Scientist: How does a nanobody grip a site that mixes an exposed strand edge, nonpolar side chains and charges that water already satisfies? The target is a bacterial glutaredoxin.

Its sequence is: MSQTAKVTMVKKNPCPYCERAMTFFENRGVKVDLIDLTGKPDELMEWKTRTGWMTVPIIMIGDKLIGGYTDLKALDEEGTLDALLKG

The starting nanobody is: EVQLVESGGGVVQPGGSLRLSCAASGFDLRYGLMSWVRQAPGKGPEWVSRIVGVGGRTYYADSVKGRFTISRDNSKNTLYLQMNSLRPEDTALYYCARWDGDDGSIYSSSQGTLVTVSS

The two are predicted to dock like this:
């Protein structure tokens, strides 16, 4: 898997969907810039407000907002995820 | 270059319906936050509806909830606003906007289309 785009995931604990997303990326050898905002509710709200995505995980590839784990899976199933990772 | 071109405005009686369209070029509207915003005469801008993320999660202002529906057609790179049960207070200039997730500001917006709801 070739990856040139930065993958960013904003999370807090506990977050089962964040864990699923991490496993998904690990299984594909994708590097993730993890932003753990557990105990930092003001910073998490800033991310939610800025992106419009109001749950965790918040997944971005480059400057593109993907959404959460189900959105990531949808991209993979339709075959478009690799192109986004190449940036 | 990024462009947003809206259409579908006009004059309609109370209780009527209109469908607004916003065709995007220069970017893929499925990634990020797209919104419809309106500005009534003498008032500031008011967000109406938003669609965000690959799966298209939608949000509505309380004033339009149940009457308006945001949607998009990714194959046409086009955003829609279906407006039903229109009321005189819905009279406004409507435009679509692309929000920049970095600082929460409008990255680009369309020129706007006037919707007038009157007898």
């Amino acid at each position: 898997m070739s990856q040139t785009a930065k993958v960013t995931m904003v999370k807090k604990n506990p977050c089962p969907y964040c864990e699923r997303a991490m496993t998904f990326f690990e299984n594909r050898g994708v590097k993730v810039d993890l932003i753990d905002l557990t105990g930092k509710p003001d910073e998490l709200m800033e991310w939610k407000t800025r992106t419009g995505w109001m749950t965790v995980p918040i997944i971005m590839i480059g400057d593109k907002l993907i959404g959460g784990y189900t959105d990531l899976k949808a991209l993979d199933e339709e075959g478009t995820l690799d192109a986004l990772l190449k940036g | 270059e990024v462009q947003l071109v809206e259409s579908g405005g006009g004059v309609v009686q109370p209780g009527g319906s209109l469908r607004l369209s916003c065709a995007a070029s220069g970017f893929d509207l499925r990634y990020g936050l797209m919104s419809w915003v309106r500005q009534a005469p003498g008032k500031g801008p008011e967000w109406v509806s938003r669609i965000v993320g690959v799966g298209g999660r939608t949000y509505y202002a309380d004033s339009v909830k149940g009457r308006f529906t945001i949607s998009r057609d990714n194959s046409k790179n086009t955003l829609y606003l279906q407006m039903n049960s229109l009321r005189p207070e819905d009279t406004a200039l409507y435009y679509c906007a692309r929000w920049d997730g970095d600082d929460g500001s409008i990255y680009s917006s369309s020129q706007g289309t006037l919707v007038t709801v009157s007898s």

Colleague: It has to cover nonpolar surface while giving buried polar groups new partners. All structures and binding outcomes here are computed predictions, not assay results. Numbering runs sequentially along each chain, without an antibody scheme.

Scientist: Binder Y59 grazes target G52 and M54. What does Y59F do?

Colleague: It is expected to reduce affinity relative to the parent, meaning the best design so far. The variant has no reliable binding pose. The hydroxyl may matter, but such light contacts don't show why.

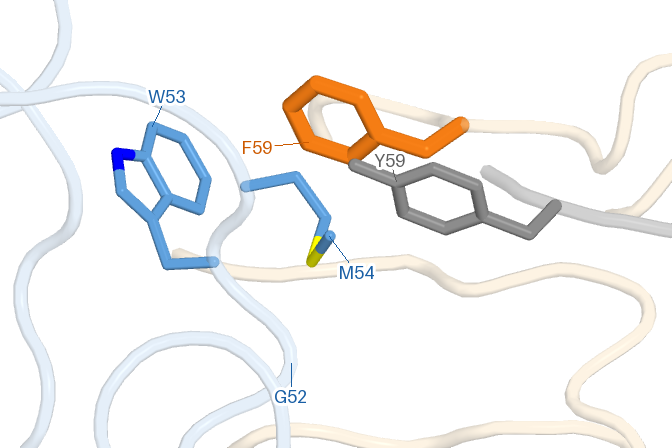
Y59F is shown near target G52, W53 and M54, with the old side chain gray, the new one orange and target residues blue. In every panel, a dashed line is a polar contact in that particular model; only those that persist from model to model count as bonds in the text.

Scientist: Binder V54 makes a backbone-to-backbone hydrogen bond with target I66 and rests against I66, D71 and L75. What about V54N?

Colleague: This replacement is expected to reduce affinity, and the binder's placement becomes uncertain. Asparagine probably brings a polar amide into a largely nonpolar spot that cannot repay its loss of water.

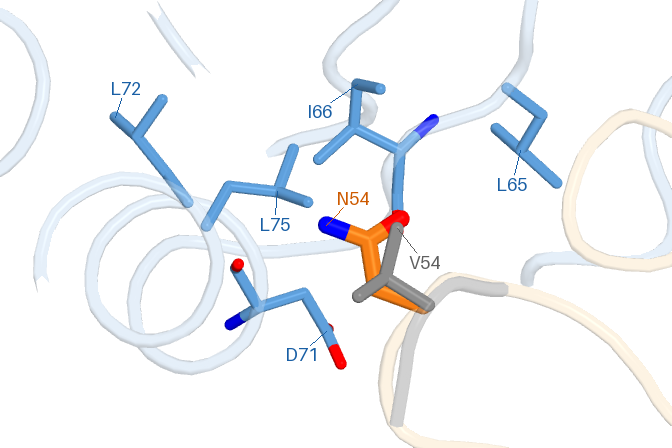
V54N is overlaid on the parent's pose beside target I66, D71 and L75.

Scientist: And Y59K, at that light contact with target G52 and M54?

Colleague: Reduced affinity is expected, with no dependable pose. A flexible cation may be a poor substitute for the ring, though the contacts leave the cause open.

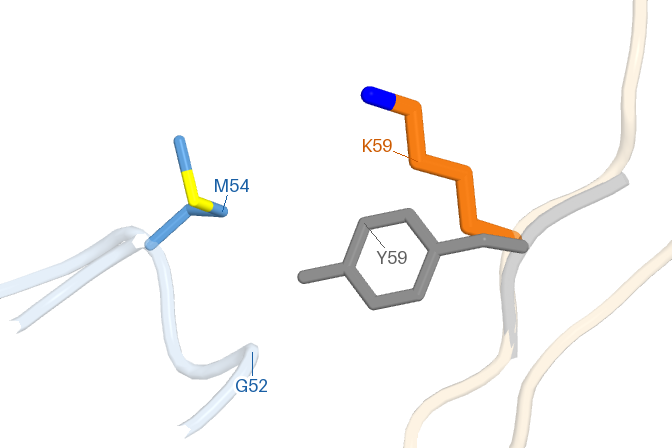
Y59K is shown with target G52 and M54.

Scientist: Binder G53 brushes target W53, L65 and I66. How does G53N fare?

Colleague: It is expected to reduce affinity. No convincing complex emerges, perhaps because this position needs glycine's small size or backbone freedom.

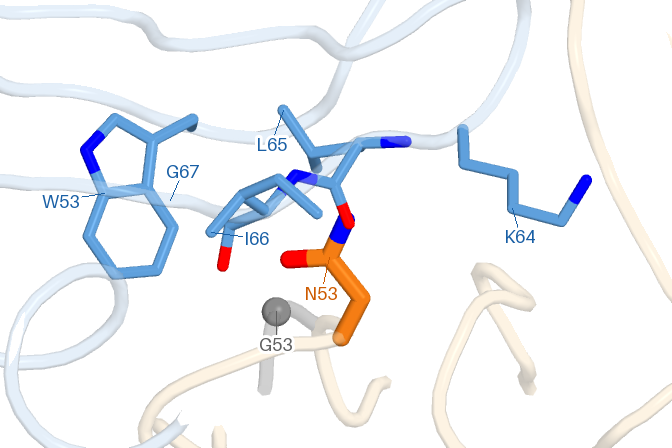
G53N is overlaid on the parent's pose near target W53, L65 and I66.

Scientist: Binder Y31 lies against target K64, I66 and L84. What follows from Y31I?

Colleague: The prediction is reduced affinity, without a settled pose. Isoleucine is nonpolar, but its shorter, branched shape probably cannot cover the surface that the ring spans.

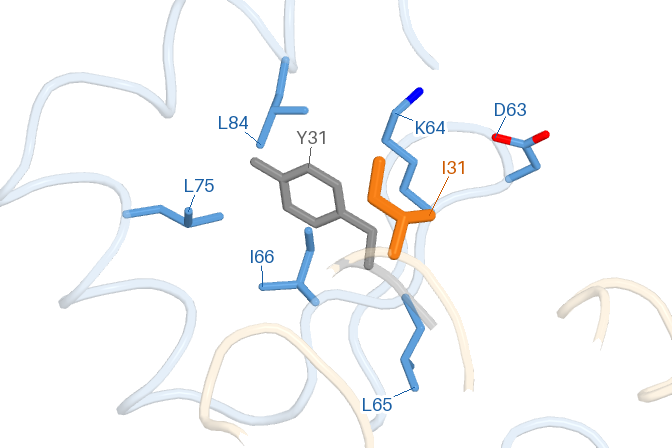
Y31I is overlaid on the parent's pose near target K64, I66 and L84.

Scientist: Binder G55 hydrogen-bonds through its backbone to target D71. What does G55R do?

Colleague: It is expected to enhance affinity greatly, and this variant becomes the parent. Arginine keeps the backbone bond, hydrogen-bonds to target T70 and lies along T70, D71 and A74. Binder Y31 also gains a backbone pairing with target L65. The long side chain likely helps by covering helix surface that glycine cannot reach.

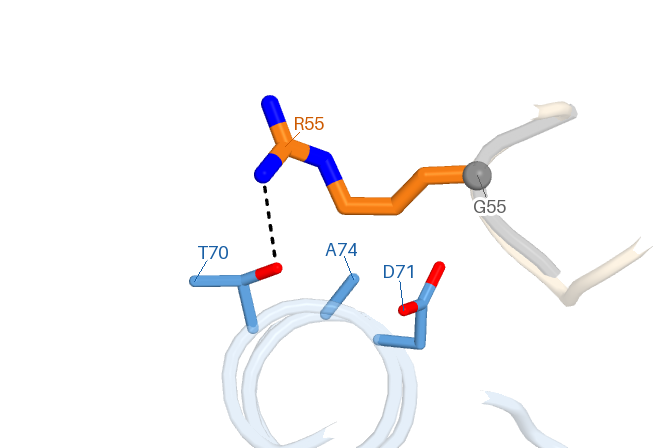
G55R is shown with target T70, D71 and A74.

Scientist: Binder L33 sits against target G52. What about L33Q?

Colleague: That is expected to reduce affinity. Glutamine only skims target T51 and G52, and the backbone bond with target L65 shifts from binder Y31 to G32. Leucine's nonpolar tip probably fits this loop more snugly.

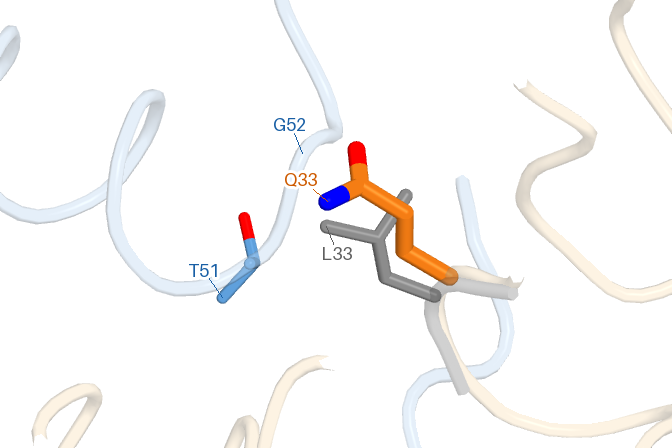
L33Q is shown with target T51 and G52.

Scientist: Binder G32 has only a glancing contact with target L65. What happens with G32Y?

Colleague: Greatly enhanced affinity is expected, so the replacement joins G55R in the parent. Tyrosine presses against target D63 and hydrogen-bonds to it. Engaging that loop carboxylate plausibly explains the gain.

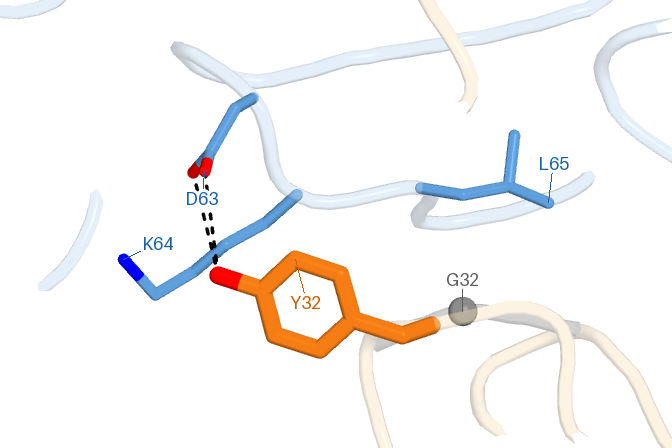
G32Y is shown with target D63, K64 and L65.

Scientist: Given that contact between binder Y32 and target D63, how does Y32R compare?

Colleague: Predicted affinity is about the same, and tyrosine stays. Arginine forms a salt bridge with target D63 and bonds to its backbone. Elsewhere, binder V54 gains contact with target D71, while binder D102 loses its backbone bond to target R50. The two side chains may be comparable ways of engaging the aspartate.

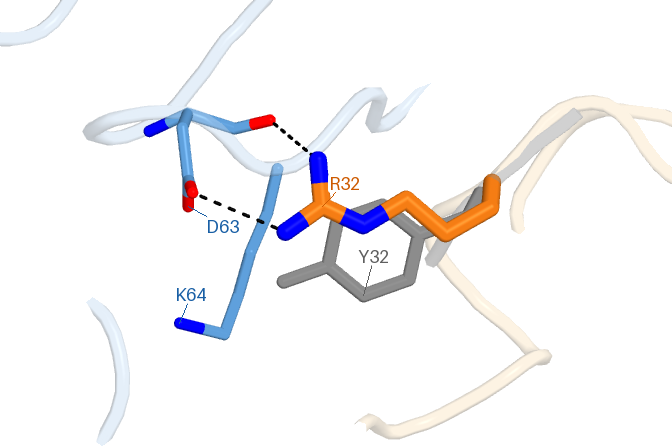
Y32R is shown with target D63 and K64.

Scientist: What if binder L33, resting on target G52, undergoes L33K?

Colleague: The replacement is expected to reduce affinity. Lysine does hydrogen-bond to the backbones of target T49 and R50, and it contacts T51. As with glutamine, though, a polar end probably fails to make up for leucine's fit. New hydrogen bonds must first pay for the ones broken with water.

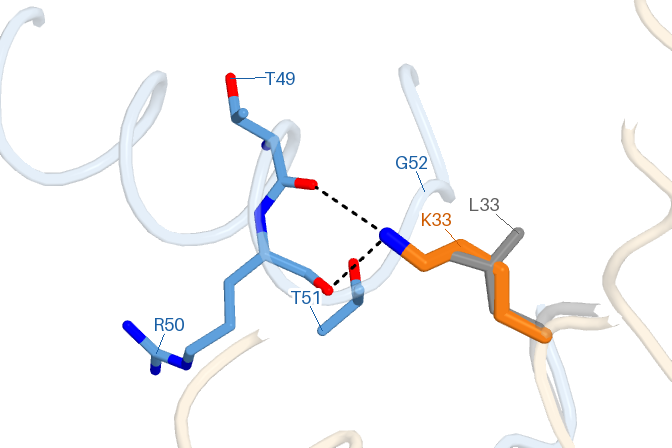
L33K is shown with target T49, R50, T51 and G52.

Scientist: Binder D103 just reaches target R50. What does reversing its charge with D103R do?

Colleague: It is expected to leave affinity essentially unchanged, so the parent stands. Arginine finds no lasting partner, and binder G101 and D102 lose their backbone bonds to target R50. Those bonds may contribute little overall.

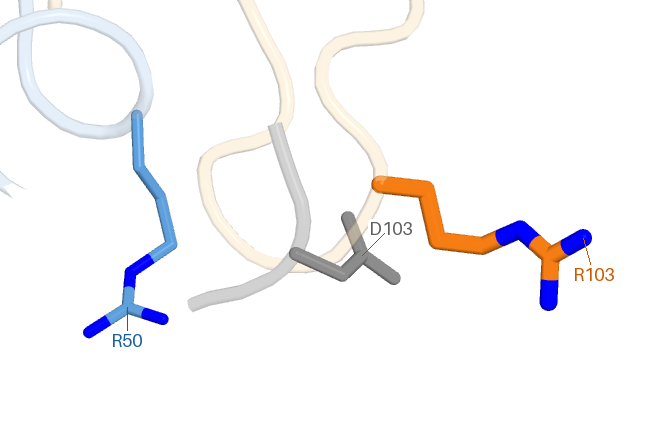
D103R is shown with target R50.

Scientist: Binder Y31 now pairs with the backbone of target L65, besides touching K64, I66 and L84. What about Y31E?

Colleague: It is expected to reduce affinity sharply, and the binder cannot be placed reliably. Despite the nearby lysine, glutamate would put a charge against nonpolar side chains. Together with Y31I, this suggests that the broad aromatic ring matters.

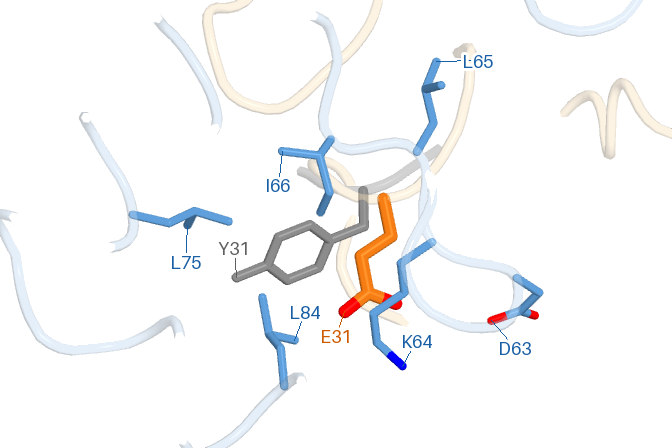
Y31E is overlaid on the parent's pose near target K64, L65, I66 and L84.

Scientist: Binder G104 lightly touches target R50. How does G104E fare?

Colleague: Reduced affinity is the expectation. Glutamate makes no persistent target contact. Binder D102 loses its bond to target R50, while binder V54 gains contact with target D71. A nearby opposite charge does not guarantee a salt bridge.

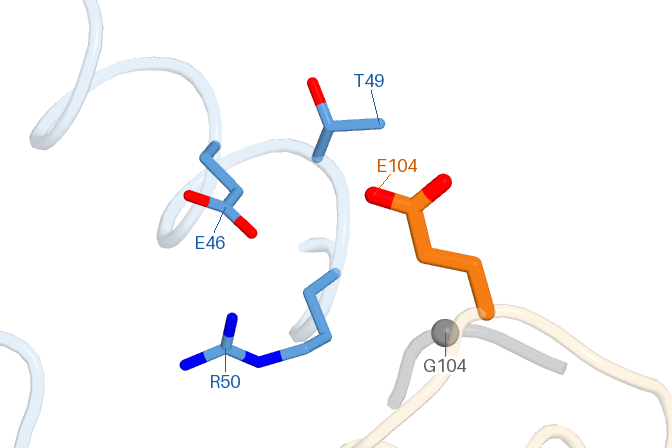
G104E is shown with target E46, T49 and R50.

Scientist: And G104D, a shorter acid in place of the same glycine beside target R50?

Colleague: It too is expected to reduce affinity. Aspartate finds no stable partner, and the same binder D102 bond disappears. Since D103R loses that bond without a predicted cost, a likelier explanation is that this loop prefers glycine's flexibility or tolerates no further acid.

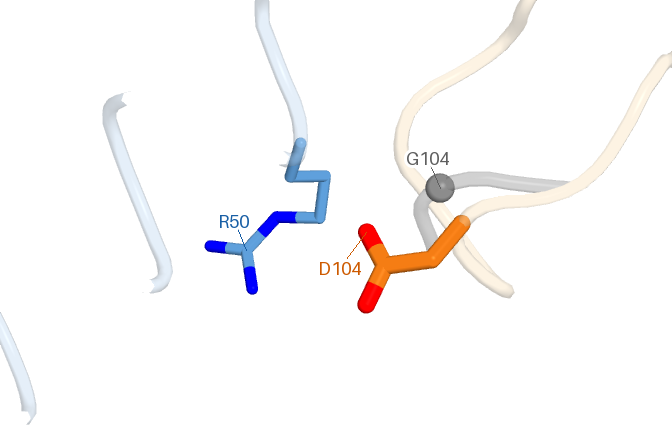
G104D is shown with target R50.

Scientist: The binder's own R50 grazes target G52. What does R50Y do?

Colleague: This replacement is expected to reduce affinity greatly. Tyrosine settles against target G52 while binder V52 loses that contact, and binder Y31 gains one with target L75. These small shifts don't explain so large an effect. The arginine might support the binder's own loops.

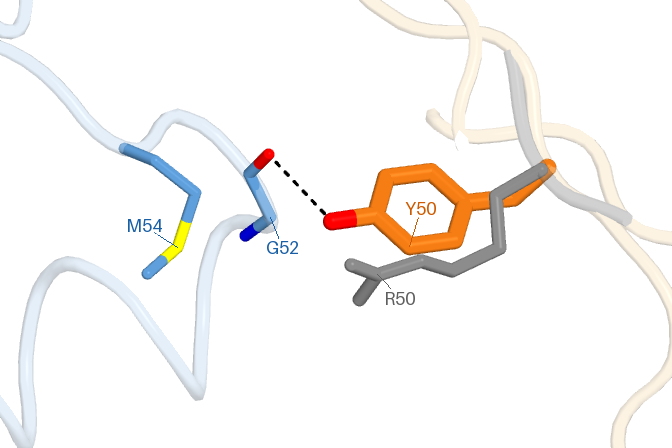
Binder R50Y is shown with target G52 and M54.

Scientist: Binder G101 bonds through its backbone to target R50. What about G101V?

Colleague: It is expected to enhance affinity and is carried into the parent. Valine keeps the bond and nestles against target T51 and M60, while binder R98 gains a salt bridge with target D63. Added nonpolar contact, and perhaps a steadier loop, could account for the gain.

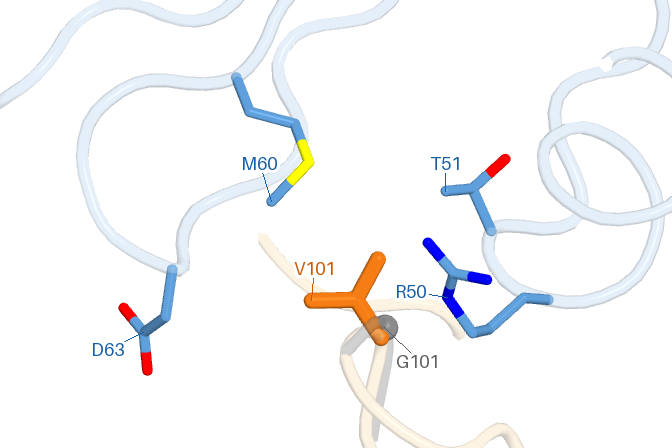
G101V is shown with target R50, T51, M60 and D63.

Scientist: Binder R55 lies along target T70, D71 and A74, hydrogen-bonding to the first two. What does the reversal R55G do in this parent?

Colleague: Greatly reduced affinity is expected, so arginine stays. Glycine retains only the backbone bond to target D71. Binder L33 also loses contact with target G52, and binder R98 its salt bridge with target D63, suggesting that the arginine helps seat the wider interface.

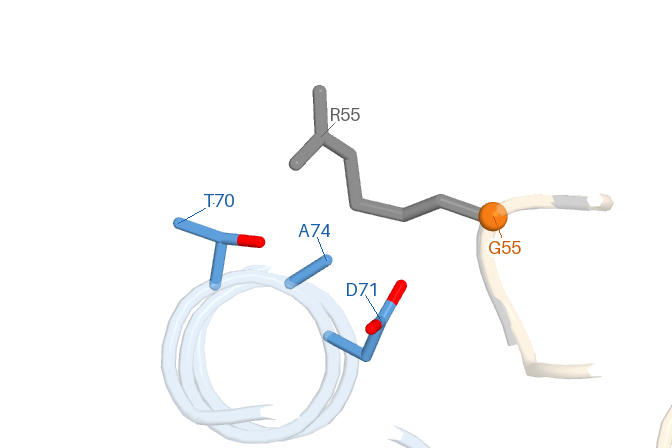
R55G is shown with target T70, D71 and A74.

Scientist: Binder D102 has a backbone bond to target R50. How does D102E compare?

Colleague: Expected affinity hardly moves, and the parent keeps aspartate. Glutamate preserves both the charge and the bond, which probably depends little on side-chain length.

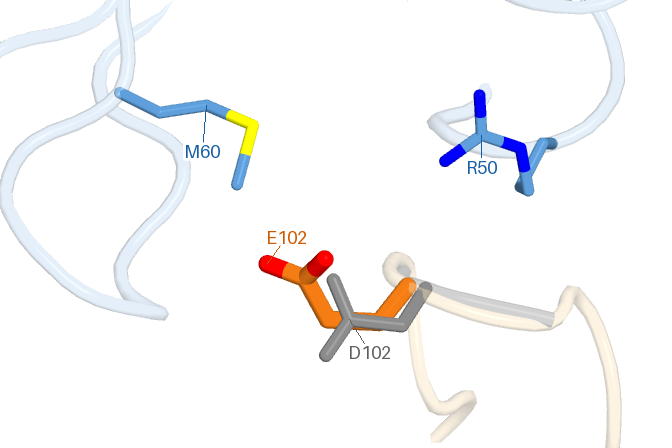
D102E is shown with target R50 and M60.

Scientist: Binder Y59 now rests against target M54. What happens with Y59W?

Colleague: Affinity is predicted to stay about level, and tyrosine is retained. Tryptophan makes no sustained target contact, so the contact with methionine seems dispensable here. Phenylalanine and lysine are judged against the starting design, which may be less forgiving.

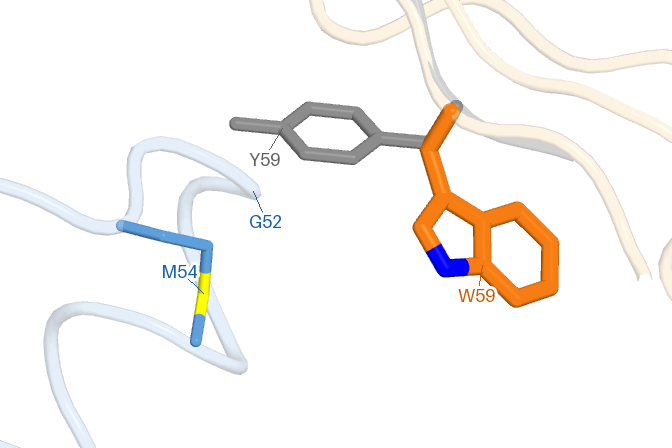
Y59W is shown with target G52 and M54.

Scientist: Which design is best overall?

Colleague: It is G32Y/G55R/G101V, a combination expected to enhance affinity greatly over the start, with a confidently predicted interface.

Its sequence is: EVQLVESGGGVVQPGGSLRLSCAASGFDLRYYLMSWVRQAPGKGPEWVSRIVGVRGRTYYADSVKGRFTISRDNSKNTLYLQMNSLRPEDTALYYCARWDVDDGSIYSSSQGTLVTVSS

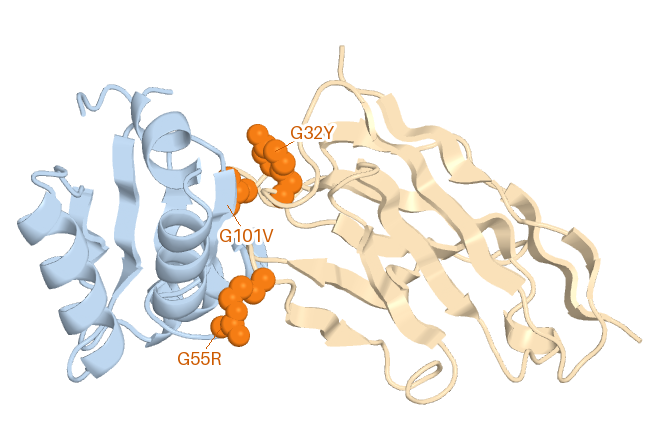
The whole final complex is shown with the target pale blue, the binder pale orange and the side chains from G32Y/G55R/G101V as orange spheres.

Scientist: So what does this target want from a binder?

Colleague: The predictions favor backbone pairing with the target strand at L65 and I66, supported by an aromatic ring at binder position 31 and a compact nonpolar residue at 54. Around that center, they favor arginine at binder 55 along the helix bearing target T70, D71 and A74. They also favor tyrosine or arginine at binder 32 for target D63, and valine at binder 101 against target T51 and M60.

Elsewhere on the binder, they favor keeping L33, R50, G53 and G104. Tyrosine is the safest choice at 59, while 102 and 103 show some tolerance. They argue against polar replacements at 33 and 54, removing the ring at 31, and adding an acid at 104 merely because a target arginine is close. Filling a glycine position is favored where the new side chain reaches a complementary surface and the existing backbone bonds survive.